A phenylalanine wedged between an aspartate and a glutamate stands out on a loop of the target, ARF-like 2-binding protein from Strigomonadinae. The surrounding site is rich in acidic side chains, with a few hydrophobic ones among them.

Target sequence: MDTEEGDFEIQGNPGTADDERFDSIVGTIEDFMIQFDLNGAINTLPGFSSVTNDHEKHTIFTNFLANVETELDNYVISRCSGFSTLAEVGELLEARKDEITDEVWEFLSDGCLDYVTFAEQWEKINP

The starting design is a helical minibinder of 83 residues: SEPYFQALKREFKELEAEAKRLIKEKDLSSGERRAFHLAVRPAARYYIMGMNEHTREGGATRLSEEYLEEAIKILKEILKKLN

Folding the sequences together gives this model.
């Protein structure tokens, strides 16, 4: 029996209009993630050592995450017809969360990286 | 190495394209087609992780190569089931 067939099932329903809409949104998000230049985005920040206040560093981080999220939002809305707000997109994604990859879900929920990782990359790339 | 990393990227894209072609060409039910699309997403996950690691470290690392190798492995398993 020792087969590797446990990765997926080949049974399911025909695709609906909702399925196509869902697939389009997920695909658009994946496209954005492939094109996203984290290193370039970090290089636009002030030098890590030039920001001595810990509160200011954290503010820069939260603004960075917000900017990436805004870029993703604009990318999705501009490319996926029939949506006026990200609330509509979020509801669709949440309703079918089990079909969404961890990667996509994490990007939507947590942003592109956590603060500790961000700070380490910031210091390395733009000291 | 950087040449190796670039070769892995190329291979992933070739395998992904072949998988997409087979999913479309084979007489699959809608549910089967959806299942294959879901199976492909883990490969995309490893690919993105490899790219993120490459960017973070400023070039090819063994870890970034391992991520892309895993992405390719998953796609090869999917292609075996499609053929």
């Amino acid at each position: 029996m020792d087969t590797e067939e446990g990765d997926f099932e080949i049974q399911g329903n025909p695709g609906t209009a909702d399925d196509e809409r869902f697939d389009s949104i997920v695909g658009t998000i994946e496209d954005f993630m492939i094109q996203f230049d984290l290193n370039g985005a970090i290089n636009t920040l002030p030098g890590f050592s030039s920001v001595t206040n810990d509160h200011e560093k954290h503010t820069i981080f939260t603004n960075f995450l917000a900017n990436v999220e805004t870029e993703l939002d604009n990318y999705v809305i501009s490319r996926c017809s029939g949506f006026s707000t990200l609330a509509e997109v979020g509801e669709l994604l949440e309703a079918r969360k089990d079909e969404i990859t961890d990667e996509v879900w994490e990007f939507l929920s947590d942003g592109c990286l956590d603060y500790v990782t961000f700070a380490e990359q910031w210091e390395k790339i733009n000291p | 190495s950087e040449p190796y990393f670039q070769a892995l990227k190329r291979e992933f894209k070739e395998l992904e394209a072949e998988a997409k072609r087979l999913i479309k060409e084979k007489d699959l039910s809608s549910g089967e087609r959806r299942a294959f699309h879901l199976a492909v997403r883990p490969a995309a996950r490893y690919y993105i992780m490899g790219m993120n690691e490459h960017t973070r470290e400023g070039g090819a690392t063994r870890l970034s190569e391992e991520y892309l190798e895993e992405a390719i492995k998953i796609l090869k398993e999917i292609l075996k089931k499609l053929n």

Every structure and outcome here is computed, not measured, with each effect judged at the modelled interface. Substitutions are always in the binder, and each mutant is compared with the parent, the best design so far.

What does p.Glu32Phe do at a helix 2 position with no lasting target contact? The mutant is predicted to bind about as well as the parent, which stays. Its placement is uncertain, so nothing shows the ring finding a partner.

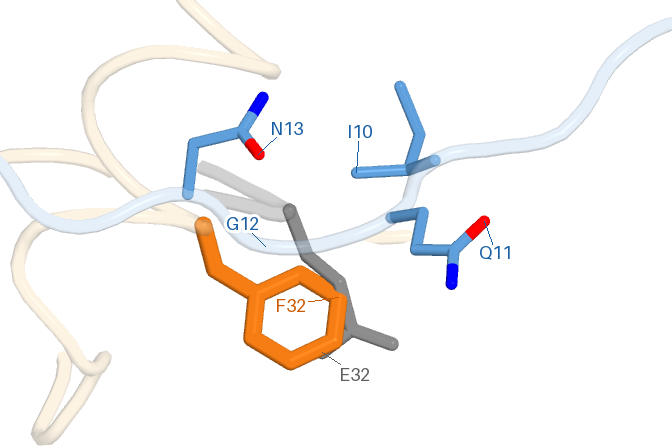
The p.Glu32Phe site near target Ile10, Gln11, Gly12 and Asn13, with the old side chain gray, the new one orange and target residues blue. These views use one predicted model apiece and draw its polar contacts as dashes; a bond that most other predictions lack is treated as absent in the text.

His37, on the same helix, also lacks a steady partner; what follows from p.His37Asn? Predicted binding is essentially unchanged. The mutant cannot be placed reliably, but the histidine had little to lose.

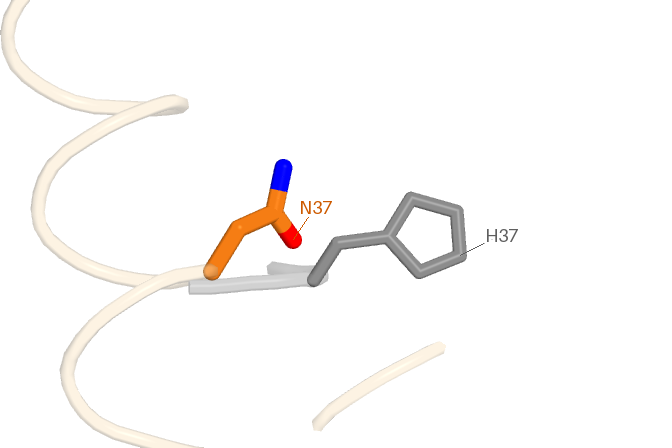
The p.His37Asn site, with no target residue near enough to draw.

In helix 2, Arg34 forms a salt bridge with target Asp19 while lying near target Arg96, and Arg45 rests on target Glu103. How does p.Arg34Gln + p.Arg45Pro fare? It is predicted to bind worse and is dropped. No dependable pose emerges. Losing two positive charges beside an acidic surface could be responsible, as could a proline disrupting the helix.

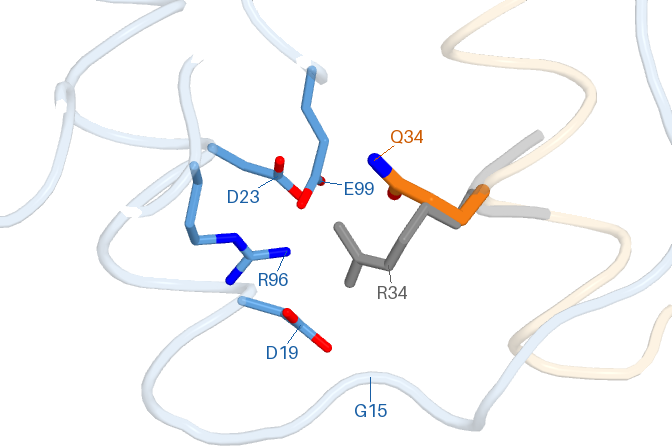
The p.Arg34Gln substitution overlaid on the parent's pose, near target Asp19, Asp23 and Arg96.

Thr55, in helix 2, lies against target Asn39, while Ile78, in helix 3, has no regular contact. What comes of p.Thr55Ile + p.Ile78Val? Binding is predicted to stay level, and the parent remains. Ile55 only grazes target Asn39 and Gln121, Val78 finds no partner, and binder Arg56 picks up target Thr117, apparently a minor gain.

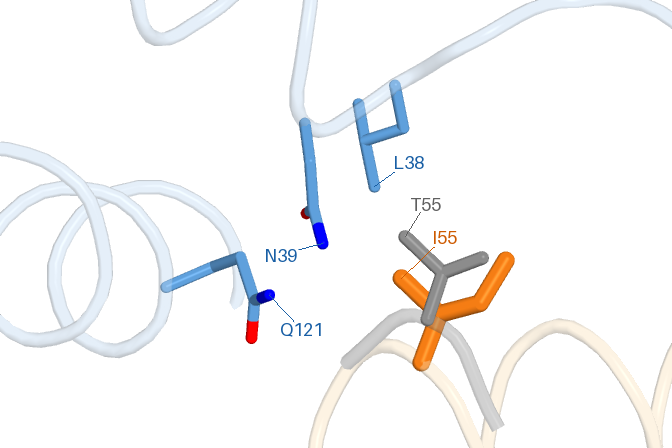
The p.Thr55Ile site beside target Leu38, Asn39 and Gln121.

Arg41, in helix 2, pairs with target Asp23, leans on target Val26 and hydrogen-bonds to the backbone of target Glu99. Arg56, farther along, touches target Gln121. What about p.Arg41Lys + p.Arg56Gln? The prediction shows no real difference. Lysine keeps the positive charge, which may suffice, though the pose is too uncertain to tell.

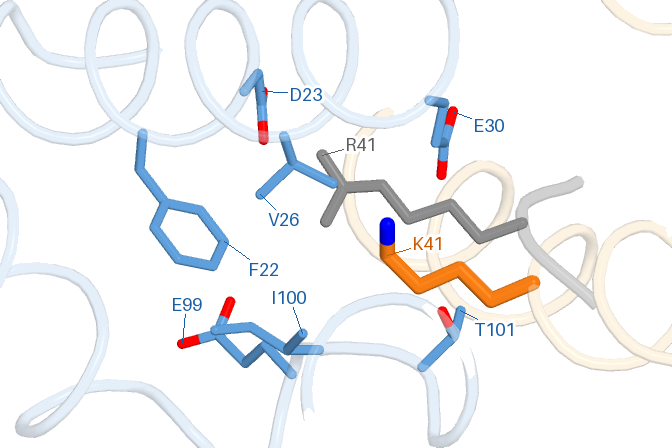
The p.Arg41Lys site among target Asp23, Val26 and Glu99.

How does p.Phe36Ile + p.Arg56Asn compare, replacing an unengaged helix 2 ring and the arginine on target Gln121? It is predicted to bind much like the parent. The binder shifts, Ile36 stays unengaged, and the backbone of Asn56 hydrogen-bonds to target Gln121. Position 56 seems not to need arginine.

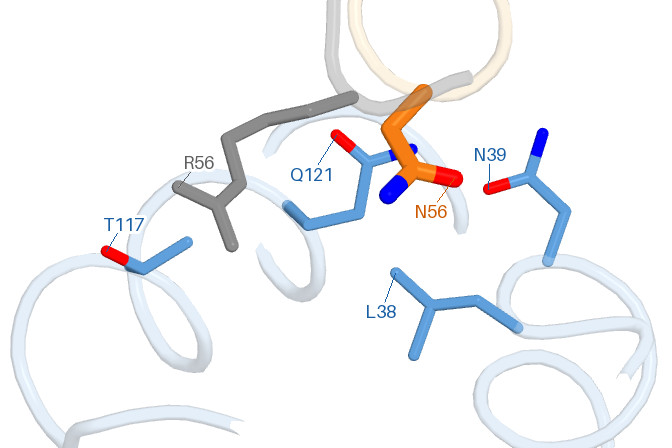
The p.Arg56Asn site near target Thr117 and Gln121.

Arg34 pairs with target Asp19, and binder Leu38, one turn along, sits against target Glu99. What is the effect of p.Arg34Met + p.Leu38Phe? Worse binding is predicted, so the parent stays. The mutant has no trustworthy placement. Both mutants lacking Arg34 fall behind, suggesting that its salt bridge matters, but each carries another substitution.

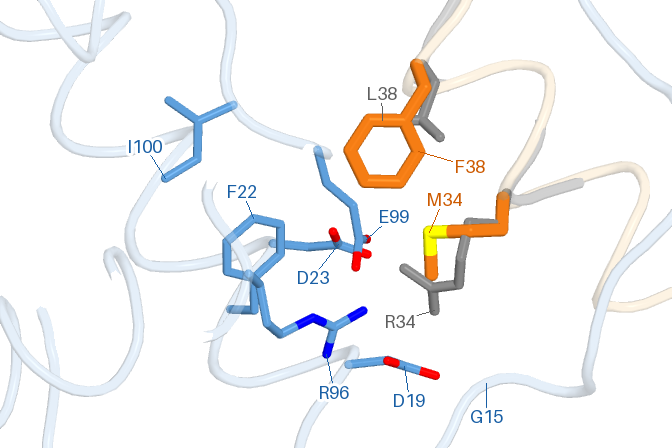
The p.Arg34Met + p.Leu38Phe pair overlaid on the parent's pose, near target Asp19, Arg96 and Glu99.

What happens with p.Arg41Leu + p.Arg56Lys, which replaces the arginines on target Asp23 and Gln121? This mutant is predicted to bind worse and is set aside. Its pose is unresolved. Since position 56 has tolerated larger changes, the likelier cause is leucine, which cannot make the polar contacts of Arg41.

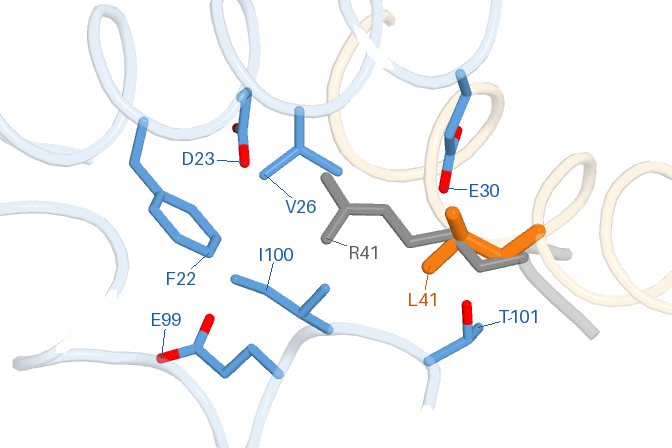
The p.Arg41Leu site facing target Asp23, Val26 and Glu99.

Gly31, in helix 2, has no steady contact; what does p.Gly31Ser change? Predicted binding holds where it was. The serine finds no partner either, which probably explains the indifference.

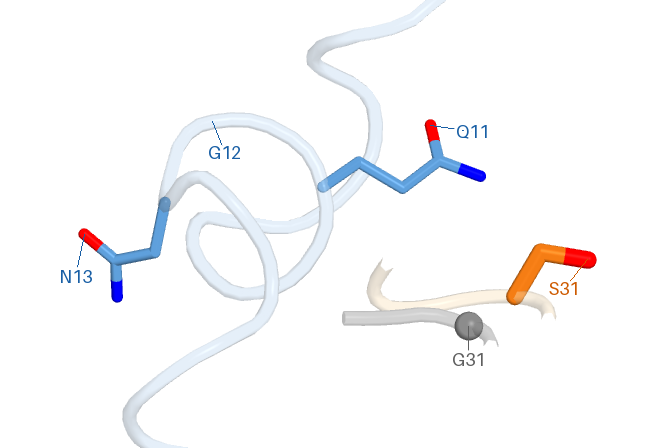
The p.Gly31Ser site near target Gln11, Gly12 and Asn13.

Pro42, within helix 2, has no steady partner, and Thr55 touches target Asn39. Where does p.Pro42Ala + p.Thr55Ile lead? The two designs are predicted to bind about equally. The binder moves, neither new residue engages, and Arg34 stops packing against target Asp19. Alanine generally suits a helix better than proline, but no benefit shows here.

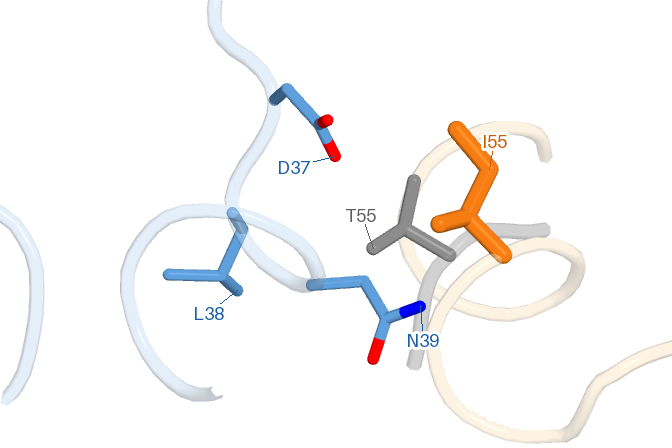
The p.Thr55Ile site near target Asp37, Leu38 and Asn39.

Arg45 lies against target Glu103; how does p.Arg45Asn turn out? Predicted binding is again comparable, leaving the starting design as parent. In a shifted pose, Asn45 touches and hydrogen-bonds to target Thr101, plausibly trading one polar partner for another.

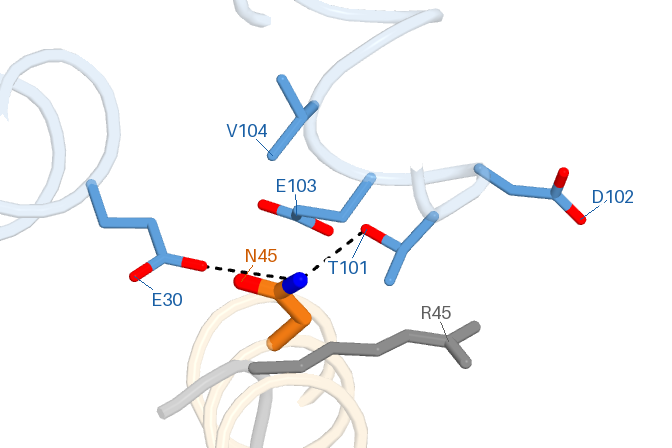
The p.Arg45Asn site beside target Thr101 and Glu103.

Arg41 engages target Asp23, Val26 and Glu99, and Arg56 meets target Gln121. What results from p.Arg41Asp + p.Arg56Ile? The mutant is predicted to bind far better and becomes the parent. Its local contacts do not explain this: Asp41 sits near target Glu30, a like charge, and Ile56 has no steady partner.

The whole binder moves, however. Phe12 and Lys13 of helix 1 now pack against target Ile34, which binder Ile48 leaves, and binder Glu16 approaches target Asp31. The gain probably comes from this new seating, which brings helix 1 onto a hydrophobic side chain.

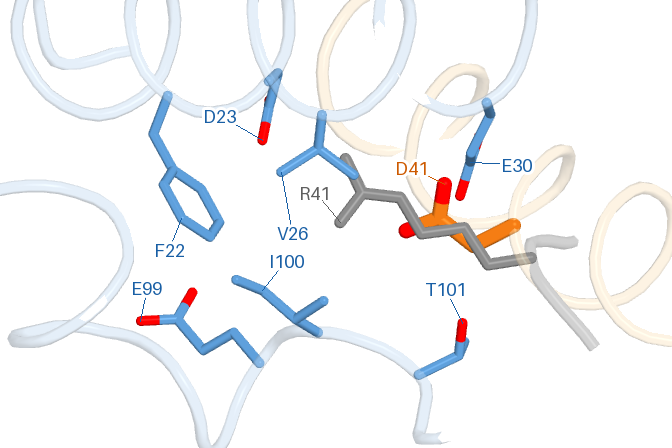
The p.Arg41Asp site with target Asp23, Val26, Glu30 and Glu99.

Lys13 now rests on target Ile34, while binder Leu38 has no regular contact. What does p.Lys13Glu + p.Leu38Phe do? Predicted binding is far worse, and the parent is kept. No reliable pose is found. Glutamate may pack less well and be repelled by the acidic surface, though the bulkier Phe38 could also interfere.

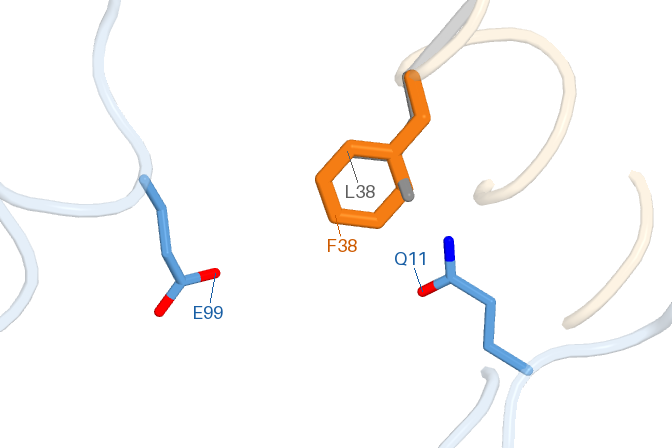
The p.Leu38Phe substitution overlaid on the parent's pose, near target Gln11 and Glu99.

In this parent, Thr55 packs against target Gln121 and hydrogen-bonds to it through its own backbone. What of p.Thr55Ile alone? It is predicted to bind far worse and is discarded. The mutant cannot be confidently placed. Isoleucine was tolerated in the earlier pose, so the new seating may leave less room for a larger, nonpolar side chain.

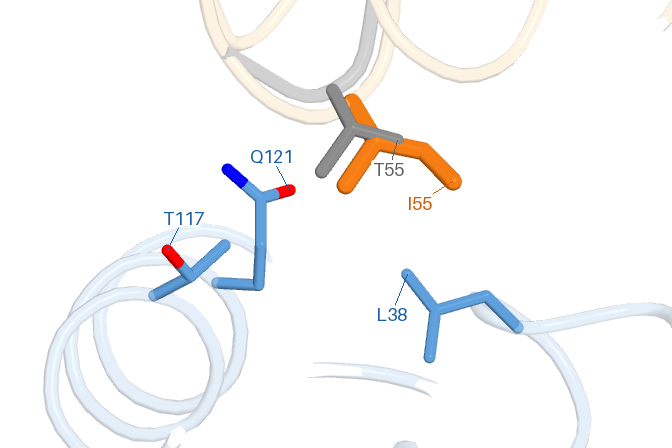
The p.Thr55Ile substitution overlaid on the parent's pose, near target Leu38, Thr117 and Gln121.

Asp41 lies near target Glu30; how does p.Asp41Arg fare with Ile56 still present? Far worse binding is predicted, so Asp41 stays. Arg41 makes salt bridges with target Asp23 and Glu30, hydrogen-bonds to the backbone of that aspartate and touches target Val26. Yet the binder shifts: Phe12 and Lys13 leave target Ile34, Ile48 returns to it, and Glu57 regains its original salt bridge with target Lys124.

Arginine seems to draw the binder back toward its old seating, so attractive local contacts come at the expense of the whole. Ile56 alone does not sustain the gain.

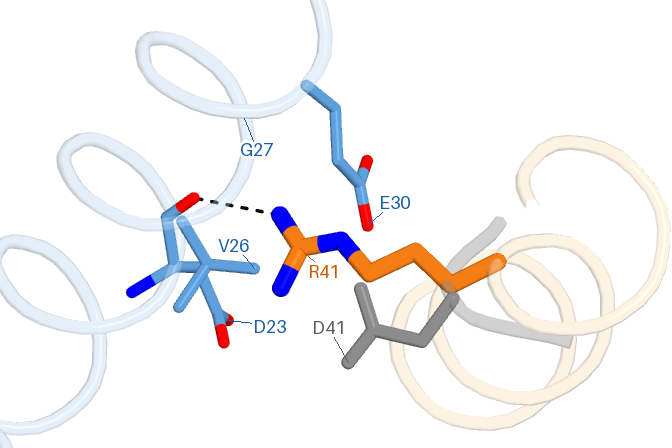
The p.Asp41Arg site among target Asp23, Val26, Gly27 and Glu30.

Glu16, in helix 1, touches target Ile34 close to target Asp31, and Ile48, in helix 2, packs against target Met33 and Glu103. What is the outcome of p.Glu16Asp + p.Ile48Phe? The pair is predicted to bind far worse and is not kept. Asp16 retains the charge clash but loses the packing, while Phe48 adds target Ile34 to its partners. The pose shifts, separating binder Ala44, Arg45 and Met49 from target Glu30, Thr101 and Glu103, respectively. The ring may pry helix 2 away, but the two substitutions cannot be disentangled.

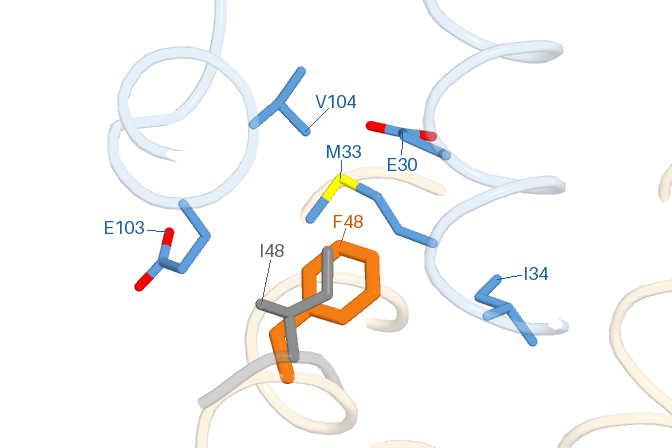
The p.Ile48Phe site beside target Met33, Ile34 and Glu103.

What does p.Glu16Arg do to that same glutamate, which lies by target Asp31 and Ile34? The mutant is predicted to bind better and takes over as parent. Arg16 still packs against target Ile34, forms salt bridges with target Glu30 and Asp31, and hydrogen-bonds to the backbone of target Gly27. Elsewhere, binder Ala39 meets target Phe8 and binder Lys81 pairs with target Asp7. The long, positive side chain likely turns repulsion into attraction without giving up packing.

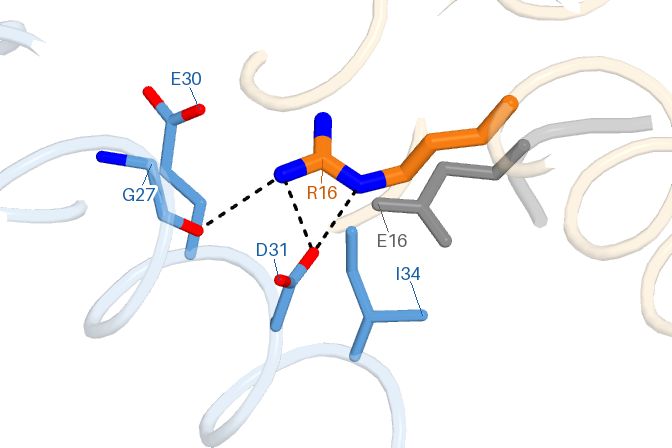
The p.Glu16Arg site with target Gly27, Glu30, Asp31 and Ile34.

With Arg16 in place, Asp41 still neighbours target Glu30 and Thr55 still holds target Gln121. How does p.Asp41Arg + p.Thr55Ile compare? The prediction is for far worse binding, and the parent stands. No pose is dependable. Each substitution hurt the previous parent, so either could contribute.

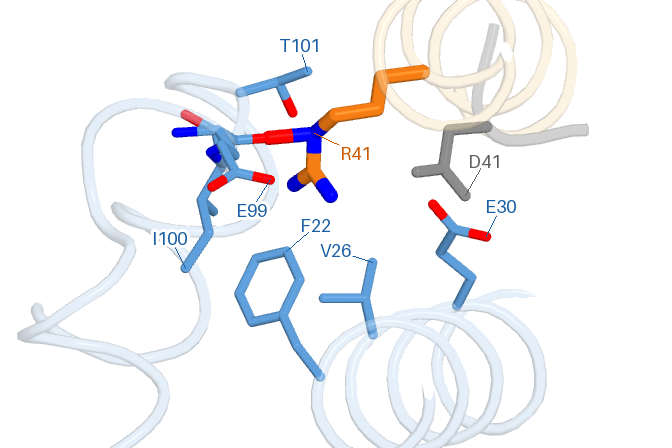
The p.Asp41Arg site in the double mutant, near target Val26, Glu30 and Glu99.

And what does p.Asp41Arg do by itself, replacing the acid near target Glu30 in this parent? It too is predicted to bind far worse, so Asp41 is retained. The placement is uncertain, but arginine may again conflict with the new seating, and it could compete with Arg16 for target Glu30.

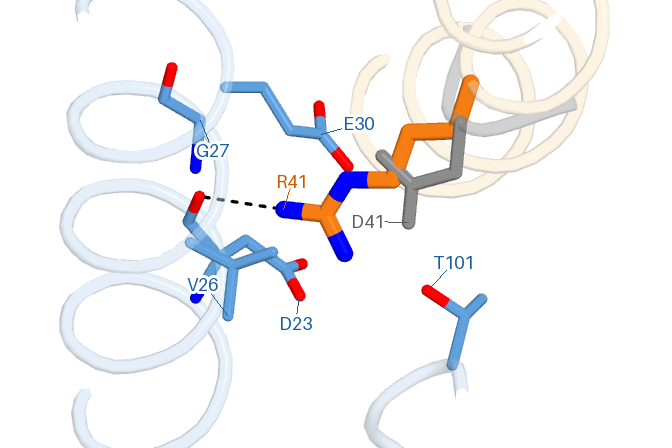
The p.Asp41Arg site near target Asp23, Val26, Glu30 and Thr101.

The best design overall carries p.Glu16Arg + p.Arg41Asp + p.Arg56Ile, has a confidently modelled interface and is predicted to bind far better than the start: SEPYFQALKREFKELRAEAKRLIKEKDLSSGERRAFHLAVDPAARYYIMGMNEHTIEGGATRLSEEYLEEAIKILKEILKKLN

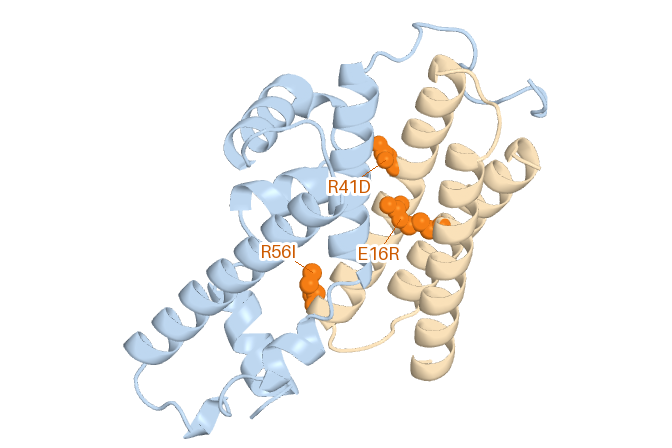
The final complex, with the target pale blue, the binder pale orange and the side chains that differ from the start as orange spheres.

The predictions favor a binder that covers target Ile34 with Phe12, Lys13, Arg16 and Tyr47, and meets the surrounding acids with long, positive side chains. Arg16 has the most direct support, pairing with target Glu30 and Asp31. In the final model, Lys20 also pairs with target Asp31, Arg34 with target Asp23 and Glu99, Arg45 with target Glu103, and Lys81 with target Asp7. Binder Ala35, Phe36 and Ala39 cradle target Phe8, although that cluster is not tested by substitution in this pose.

Position 41 is the exception to charge matching: aspartate is favored over arginine, apparently for the seating it allows. The predictions also favor keeping a small threonine at 55 against target Gln121 and isoleucine at 48 against target Met33, while Ile56 has no demonstrated role. In this seating they disfavor arginine at 41, isoleucine at 55 and acids at 16. With less certainty, because these come only in pairs, they disfavor an acid at 13 and phenylalanine at 38 or 48.